# Fitting a nanobody to an AlpA family regulator

The surface this nanobody covers is mostly one helix face, with an exposed aspartate beside a run of hydrophobic side chains and threonines from another helix nearby. It belongs to an AlpA family phage regulatory protein from an unclassified Cellvibrio.

Target sequence: MNLKVLRKPEVLATTGWSRSTLHVRIKENLFVPPISLGERAIGFLAHETDAVLAAMISGKSKEQIKALVASLVAQRKNEGATQ

Starting nanobody: QVQLVESGGGPVEAGGSLRLSCAASGRTSDITIMAWFRQAPGKEREFLSVLFLNGGVTSIADSVKGRFTMSRDPAKITVYLQMNGLKPEDTAVYYCAAGPRGAFPFFMAGPGPLDWGQGTQVTVSS

Structure prediction before any mutation:
Amino acid sequence: MNLKVLRKPEVLATTGWSRSTLHVRIKENLFVPPISLGERAIGFLAHETDAVLAAMISGKSKEQIKALVASLVAQRKNEGATQ
Amino acid sequence: QVQLVESGGGPVEAGGSLRLSCAASGRTSDITIMAWFRQAPGKEREFLSVLFLNGGVTSIADSVKGRFTMSRDPAKITVYLQMNGLKPEDTAVYYCAAGPRGAFPFFMAGPGPLDWGQGTQVTVSS
């Protein structure tokens, strides 16, 4: 199991984005939101960030990327939850 | 300081298949992203597929989805492009590119250096 977590500086270095660009993309559902690591700490799931970046490299539309982000976030709710 | 070598190209009949390989050597510890591109005569380089080595996340251009598949060798820095249902318009030089995580923007046709192979010719006859 390779559930790697990236911190915001790592995400910014990977993308070349400013902090404000990252926040706008998250707000517009064009990037994945962070997860809580406890005690005010946040991170990003590496496989989720890679999926969005791969879609961007592939030329997917904004609509396709929003759908991908929604799917990734939905998978968070289903992980570990059997009902 | 990274060398990429493509192989597996050649002539093929329409409808046929080829499997391209790209092997990386040299200072490969920082390679995180590998991709396939192609360039037909008189045309701009076209993105085909990308793979993130950590976790194996892939994506493929819509133009070849369903026909081309990118994969990797889990034991070494080698990626593959399986090409099925080949058509004459797939005739091109196929290039492998690689870079670290910070090189992400350059895969989107931005300025800046990536490591590139010298390419392998694929020729699809009708």
């Amino acid at each position: 199991m390779n559930l790697k977590v990236l911190r915001k500086p790592e995400v910014l270095a990977t993308t070349g984005w400013s902090r404000s660009t990252l926040h706008v993309r998250i707000k517009e559902n064009l990037f994945v939101p962070p997860i809580s690591l406890g005690e005010r700490a946040i991170g990003f799931l590496a496989h989720e960030t890679d999926a969005v970046l791969a879609a961007m490299i592939s030329g997917k539309s904004k609509e396709q990327i929003k759908a991908l982000v929604a799917s990734l976030v939905a998978q968070r709710k289903n992980e570990g939850a059997t009902q | 300081q990274v060398q990429l070598v493509e192989s597996g190209g050649g002539p093929v009949e329409a409808g046929g298949s080829l499997r391209l390989s790209c092997a990386a050597s040299g200072r490969t510890s920082d390679i995180t992203i590998m991709a396939w591109f192609r360039q037909a005569p008189g045309k701009e380089r076209e993105f085909l597929s990308v793979l993130f080595l950590n976790g194996g996340v892939t994506s493929i251009a819509d133009s070849v989805k369903g026909r081309f598949t990118m994969s990797r060798d889990p034991a070494k820095i080698t990626v593959y492009l399986q090409m099925n249902g080949l058509k004459p318009e797939d005739t091109a030089v196929y290039y492998c590119a690689a870079g670290p995580r910070g090189a992400f923007p350059f895969f989107m046709a931005g300025p800046g250096p990536l490591d590139w192979g010298q390419g392998t010719q694929v020729t699809v006859s009708s």

Every structure and binding verdict here comes from computation rather than experiment. Numbering is sequential along each chain and follows no antibody scheme. Each mutant is built on and compared with the current lead, initially the starting nanobody.

## 1. Position 107

Q: Binder F107, in CDR3, rests against target I57. Would you expect F to G at position 107 to help the binder engage the target?

A: No, it should greatly hinder engagement, and no reliable binding pose emerges. Glycine probably sacrifices hydrophobic contact and loosens the loop.

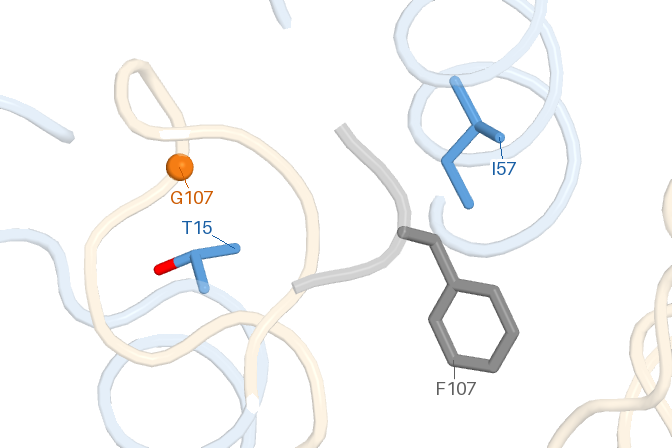
F to G at position 107, overlaid on the earlier pose, with the old residue gray, the new one orange and target T15 and I57 blue. Throughout, dashed lines are the polar contacts of just the one model drawn; some don't hold up in repeat predictions, and the text doesn't count them.

## 2. Position 55

Q: Binder G55, in CDR2, has no consistent target contact. Will G to S at position 55 let the binder engage more strongly?

A: Yes, more strongly, by prediction. The serine meets target H47 and hydrogen-bonds to target D50, whose carboxylate is a natural partner for a hydroxyl. This mutant becomes the current lead.

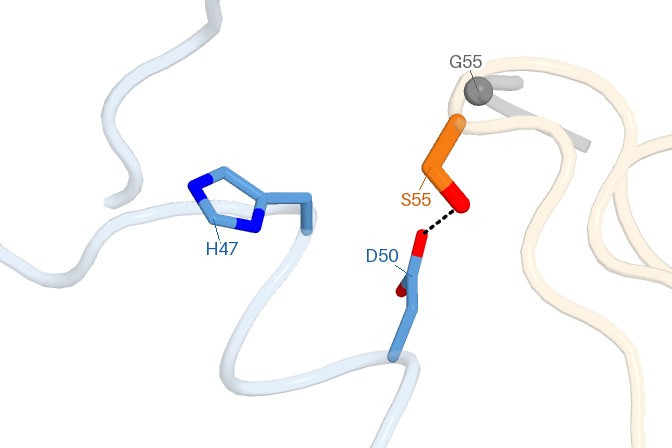
G to S at position 55, with target H47 and D50.

## 3. Position 104

Q: Binder F104, in CDR3, lies against target T15, L53, M56 and I57. Is binding worse or better with F to W at position 104?

A: Predicted binding is better. Tryptophan keeps those contacts, reaches target W17 and hydrogen-bonds to the target backbone at T14 and T15. Its larger ring system and NH group likely explain the gain, and the mutation is kept.

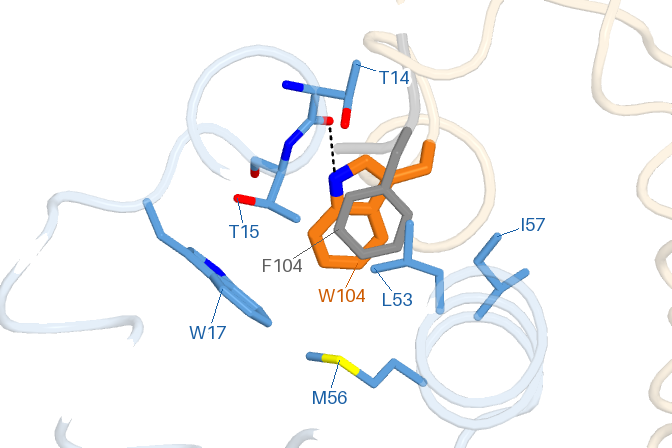
F to W at position 104, with target T14, T15, W17, L53, M56 and I57.

## 4. Positions 52, 101 and 108

Q: Binder F52 covers target D50, L53, A54 and I57. Binder R101 hydrogen-bonds to target T14 and T49 and salt-bridges to D50, while binder M108 touches target M56 and I57. What are F to D at position 52, R to K at position 101 and M to L at position 108 likely to do to binding?

A: Likely diminish it sharply, leaving no dependable pose. Placing an acid near target D50 is a plausible cause, though this mutant cannot separate the mutations.

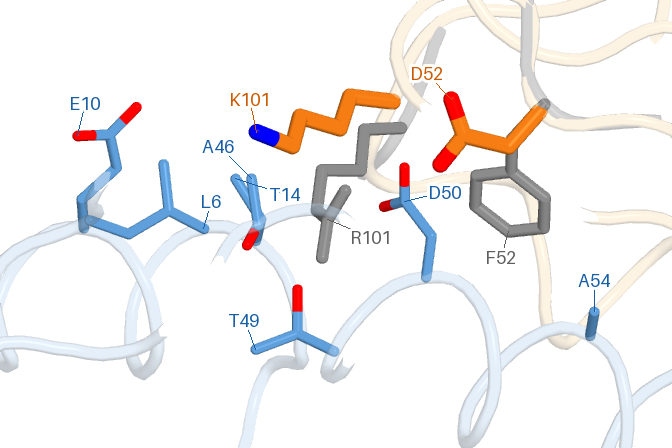
R to K at position 101 and F to D at position 52, overlaid on the earlier pose near target T14, T49, D50 and A54.

## 5. Positions 54, 59 and 101

Q: Binder N54 has no stable contact, binder S59 touches target A54 and hydrogen-bonds to S58, and binder R101 engages target T14, T49 and D50. Suppose we introduce N to S at position 54, S to N at position 59 and R to K at position 101. What happens to binding?

A: Predicted binding increases, and all three mutations enter the current lead. Binder S54 gains a hydrogen bond to target D50, binder N59 touches target A54 and S58 without the old hydrogen bond, and lysine keeps arginine's partners. The added bond may help, but its effect is not isolated.

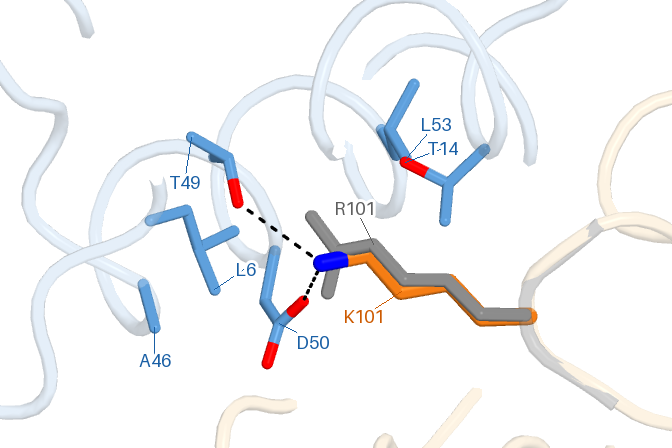
R to K at position 101, with target T14, T49 and D50.

## 6. Position 54

Q: Binder S54, in CDR2, hydrogen-bonds to target D50. Would you expect S to R at position 54 to help engagement?

A: No, it should hinder engagement. The arginine lands near target K4, another positive charge. Binder K101 loses its bond to target T49, and binder W104 its contact with target W17. A long side chain seems to fit poorly here.

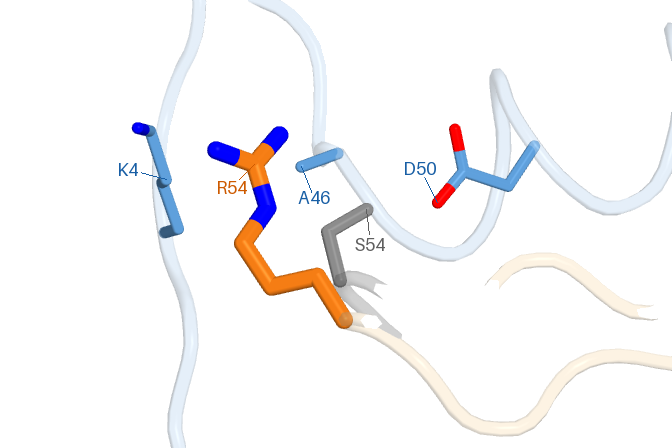
S to R at position 54, with target K4, A46 and D50.

## 7. Position 104

Q: Binder W104 bonds to the target backbone and nestles among target T15, W17, L53, M56 and I57. Will W to H at position 104 strengthen engagement?

A: No, it is predicted to be far weaker, with no trustworthy pose. Histidine also offers a ring NH, but is probably too small and polar for this patch.

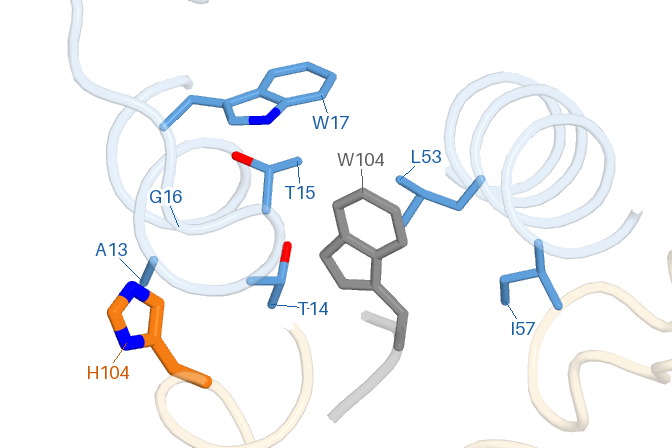
W to H at position 104, overlaid on the earlier pose near target T14, T15, W17, L53 and I57.

## 8. Positions 59, 102 and 106

Q: Binder N59 touches target A54 and S58, binder G102 grazes target T14, and binder F106 has no regular partner. Is binding worse or better with N to S at position 59, G to N at position 102 and F to D at position 106?

A: Neither; predicted binding is about unchanged, and the current lead stands. Serine regains the hydrogen bond to target S58 and asparagine rests on target T14, while binder K101 loses its bond to target T49. These changes may be minor or may cancel.

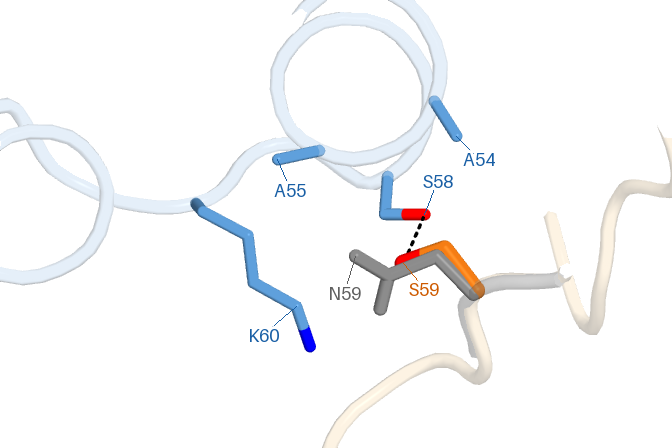
N to S at position 59, with target A54, A55, S58 and K60.

## 9. Position 52

Q: Binder F52, in CDR2, spans target D50, L53, A54 and I57. What's F to L at position 52 likely to do to binding?

A: Likely diminish it greatly, and no convincing pose remains. Leucine is still hydrophobic, which suggests that this helix face needs the breadth of the aromatic ring.

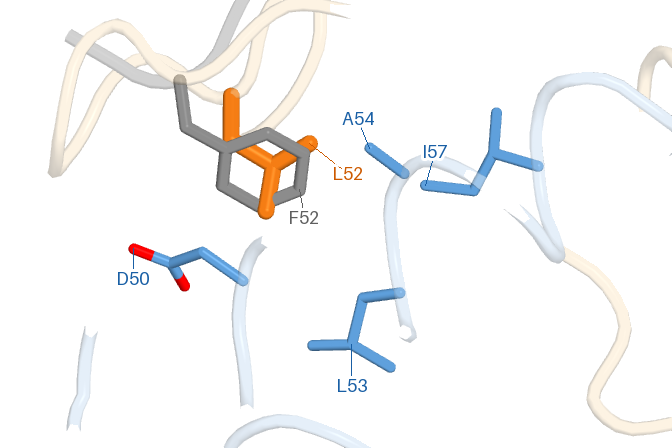
F to L at position 52, with target D50, L53, A54 and I57.

## 10. Position 105

Q: Binder P105, in CDR3, makes no lasting target contact. If we introduce P to K at position 105, what happens to binding?

A: Predicted binding roughly stays put, so proline remains. The lysine only brushes target T15, G16 and W17, probably too lightly to matter. Binder K101 again loses its bond to target T49, apparently at little cost.

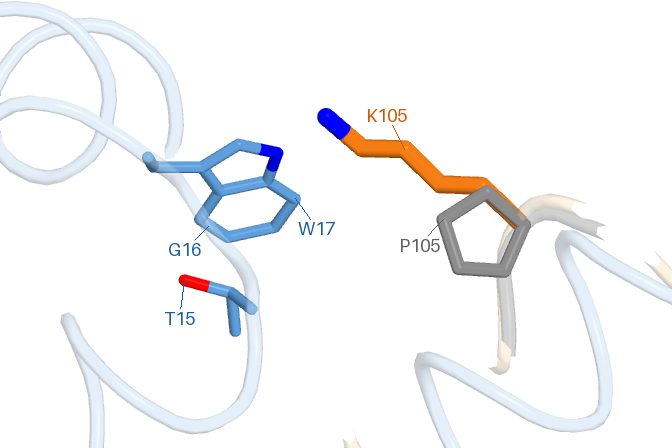
P to K at position 105, with target T15, G16 and W17.

## 11. Position 57

Q: Binder V57, in CDR2, sits against target D50 and A51. Would you expect V to H at position 57 to help engagement?

A: No, it should hinder it severely. Histidine touches target H47 and hydrogen-bonds to D50, but the binder shifts. Binder F52 leaves target I57, binder S54 loses its bond to target D50, and binder S55 leaves target H47. The ring may be too bulky for this spot.

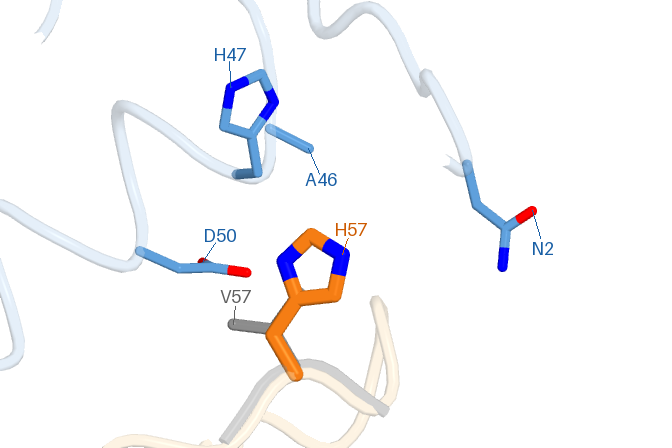
V to H at position 57, with the old binder overlaid on the new pose near target H47 and D50.

## 12. Positions 54, 59 and 114

Q: Binder S54 bonds to target D50, binder N59 touches target A54 and S58, and binder L114 has no consistent contact. Will S to R at position 54, N to S at position 59 and L to I at position 114 let the binder engage more strongly?

A: No, less strongly, as modelled. Arginine now salt-bridges to target E10 and D50 and hydrogen-bonds to T14, serine bonds to target S58, and isoleucine finds no partner. However, binder K101 trades target D50 and T49 for E10 and A13, and binder I60 loses its backbone bond to target K60. Arginine may be displacing the lysine, though the blame cannot be assigned firmly.

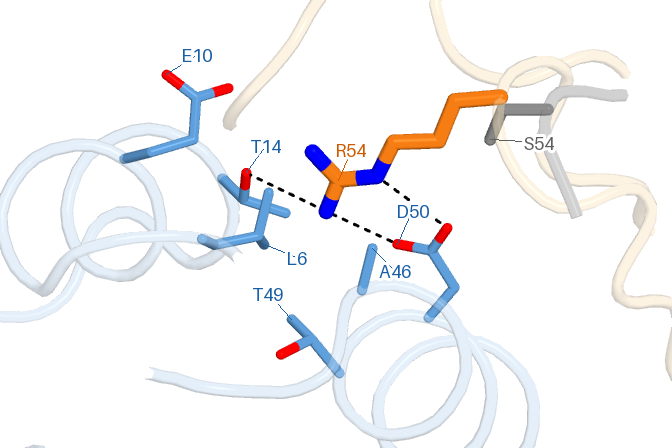
S to R at position 54, with target L6, E10, T14, A46 and D50.

## 13. Positions 57, 59 and 101

Q: Binder V57 touches target D50 and A51, binder N59 touches target A54 and S58, and binder K101 engages target T14, T49 and D50. Is binding worse or better with V to T at position 57, N to S at position 59 and K to D at position 101?

A: Far worse, by prediction. Threonine keeps valine's contacts and serine bonds to target S58, but aspartate retains only target T14, and binder S54 loses its bond to target D50. Charge reversal beside that target acid is the likeliest cause, though it is not tested alone.

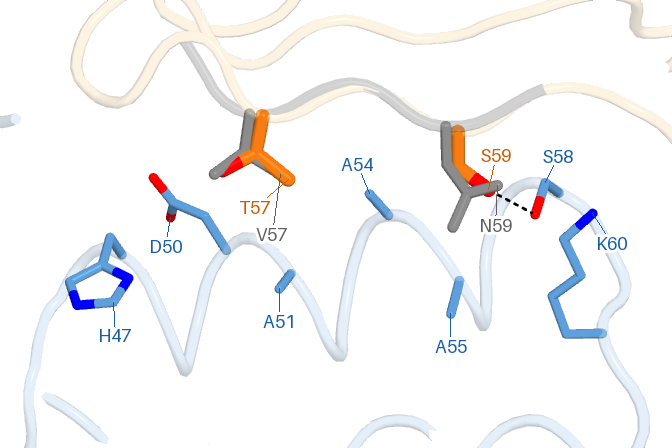
V to T at position 57 and N to S at position 59, with target D50, A51, A54 and S58.

## 14. Position 109

Q: Binder A109, in CDR3, has no regular target partner. What's A to R at position 109 likely to do to binding?

A: Likely next to nothing, presumably because arginine finds no partner either. The mutation is not kept.

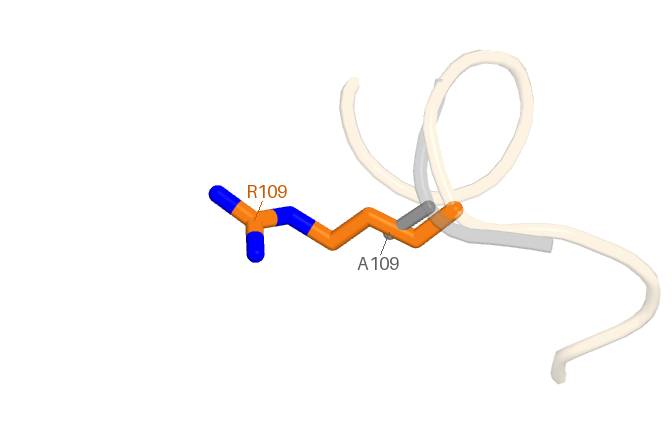
A to R at position 109, with no target residue near enough to draw.

## 15. Position 104

Q: Binder W104 covers the target's hydrophobic patch and bonds to its backbone at T14 and T15. Suppose we introduce W to L at position 104. What happens to binding?

A: Predicted binding decreases steeply. Leucine reaches only target I57, and binder S54 and K101 lose their hydrogen bonds to target D50 and T49, respectively. Leucine's side chain cannot donate a hydrogen bond and, like histidine's, seems too small.

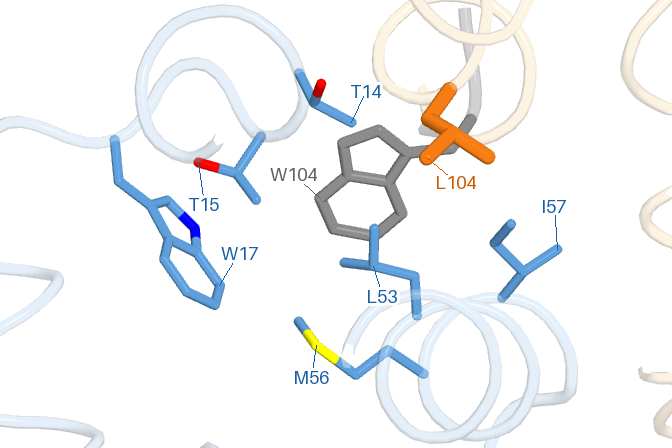
W to L at position 104, with target T14, T15, W17, L53, M56 and I57.

## 16. Position 52

Q: Binder F52 lies across target D50, L53, A54 and I57. Would you expect F to D at position 52 alone to help engagement?

A: No, it should greatly hinder engagement, and no reliable pose is found. As with leucine, losing the ring probably matters, here perhaps compounded by repulsion from target D50. This mutation could by itself account for mutant 4.

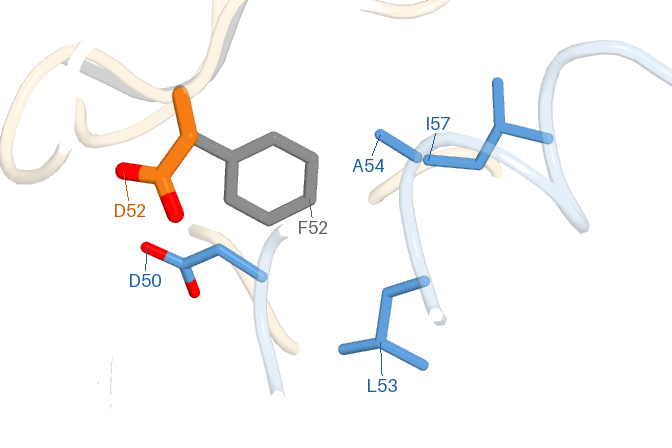
F to D at position 52, overlaid on the earlier pose near target D50, L53, A54 and I57.

## What this target wants from a binder

The best design is mutant 5: QVQLVESGGGPVEAGGSLRLSCAASGRTSDITIMAWFRQAPGKEREFLSVLFLSSGVTNIADSVKGRFTMSRDPAKITVYLQMNGLKPEDTAVYYCAAGPKGAWPFFMAGPGPLDWGQGTQVTVSS

It differs from the start by carrying S54, S55, N59, K101 and W104. It is predicted to bind far better, through a confidently modelled interface.

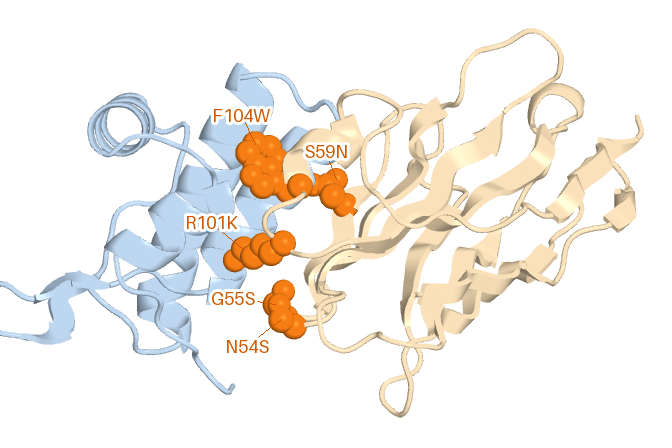
The final complex, with the target pale blue, the binder pale orange and side chains that differ from the start as orange spheres.

The predictions favor large aromatic side chains on the hydrophobic patch around target L53 and I57: phenylalanine at binder position 52 and tryptophan at 104, supported by binder F107. Around target D50, they favor small hydrogen-bond donors at binder positions 54 and 55, a compact residue at 57 and, probably, a positive charge at 101. Binder F47, V50, N59, I60, D62 and M108 complete the interface, though none is tested alone.

The predictions argue against shrinking the binder's aromatics at 52, 104 and 107, adding bulk at 54 or 57, or placing an acid beside target D50.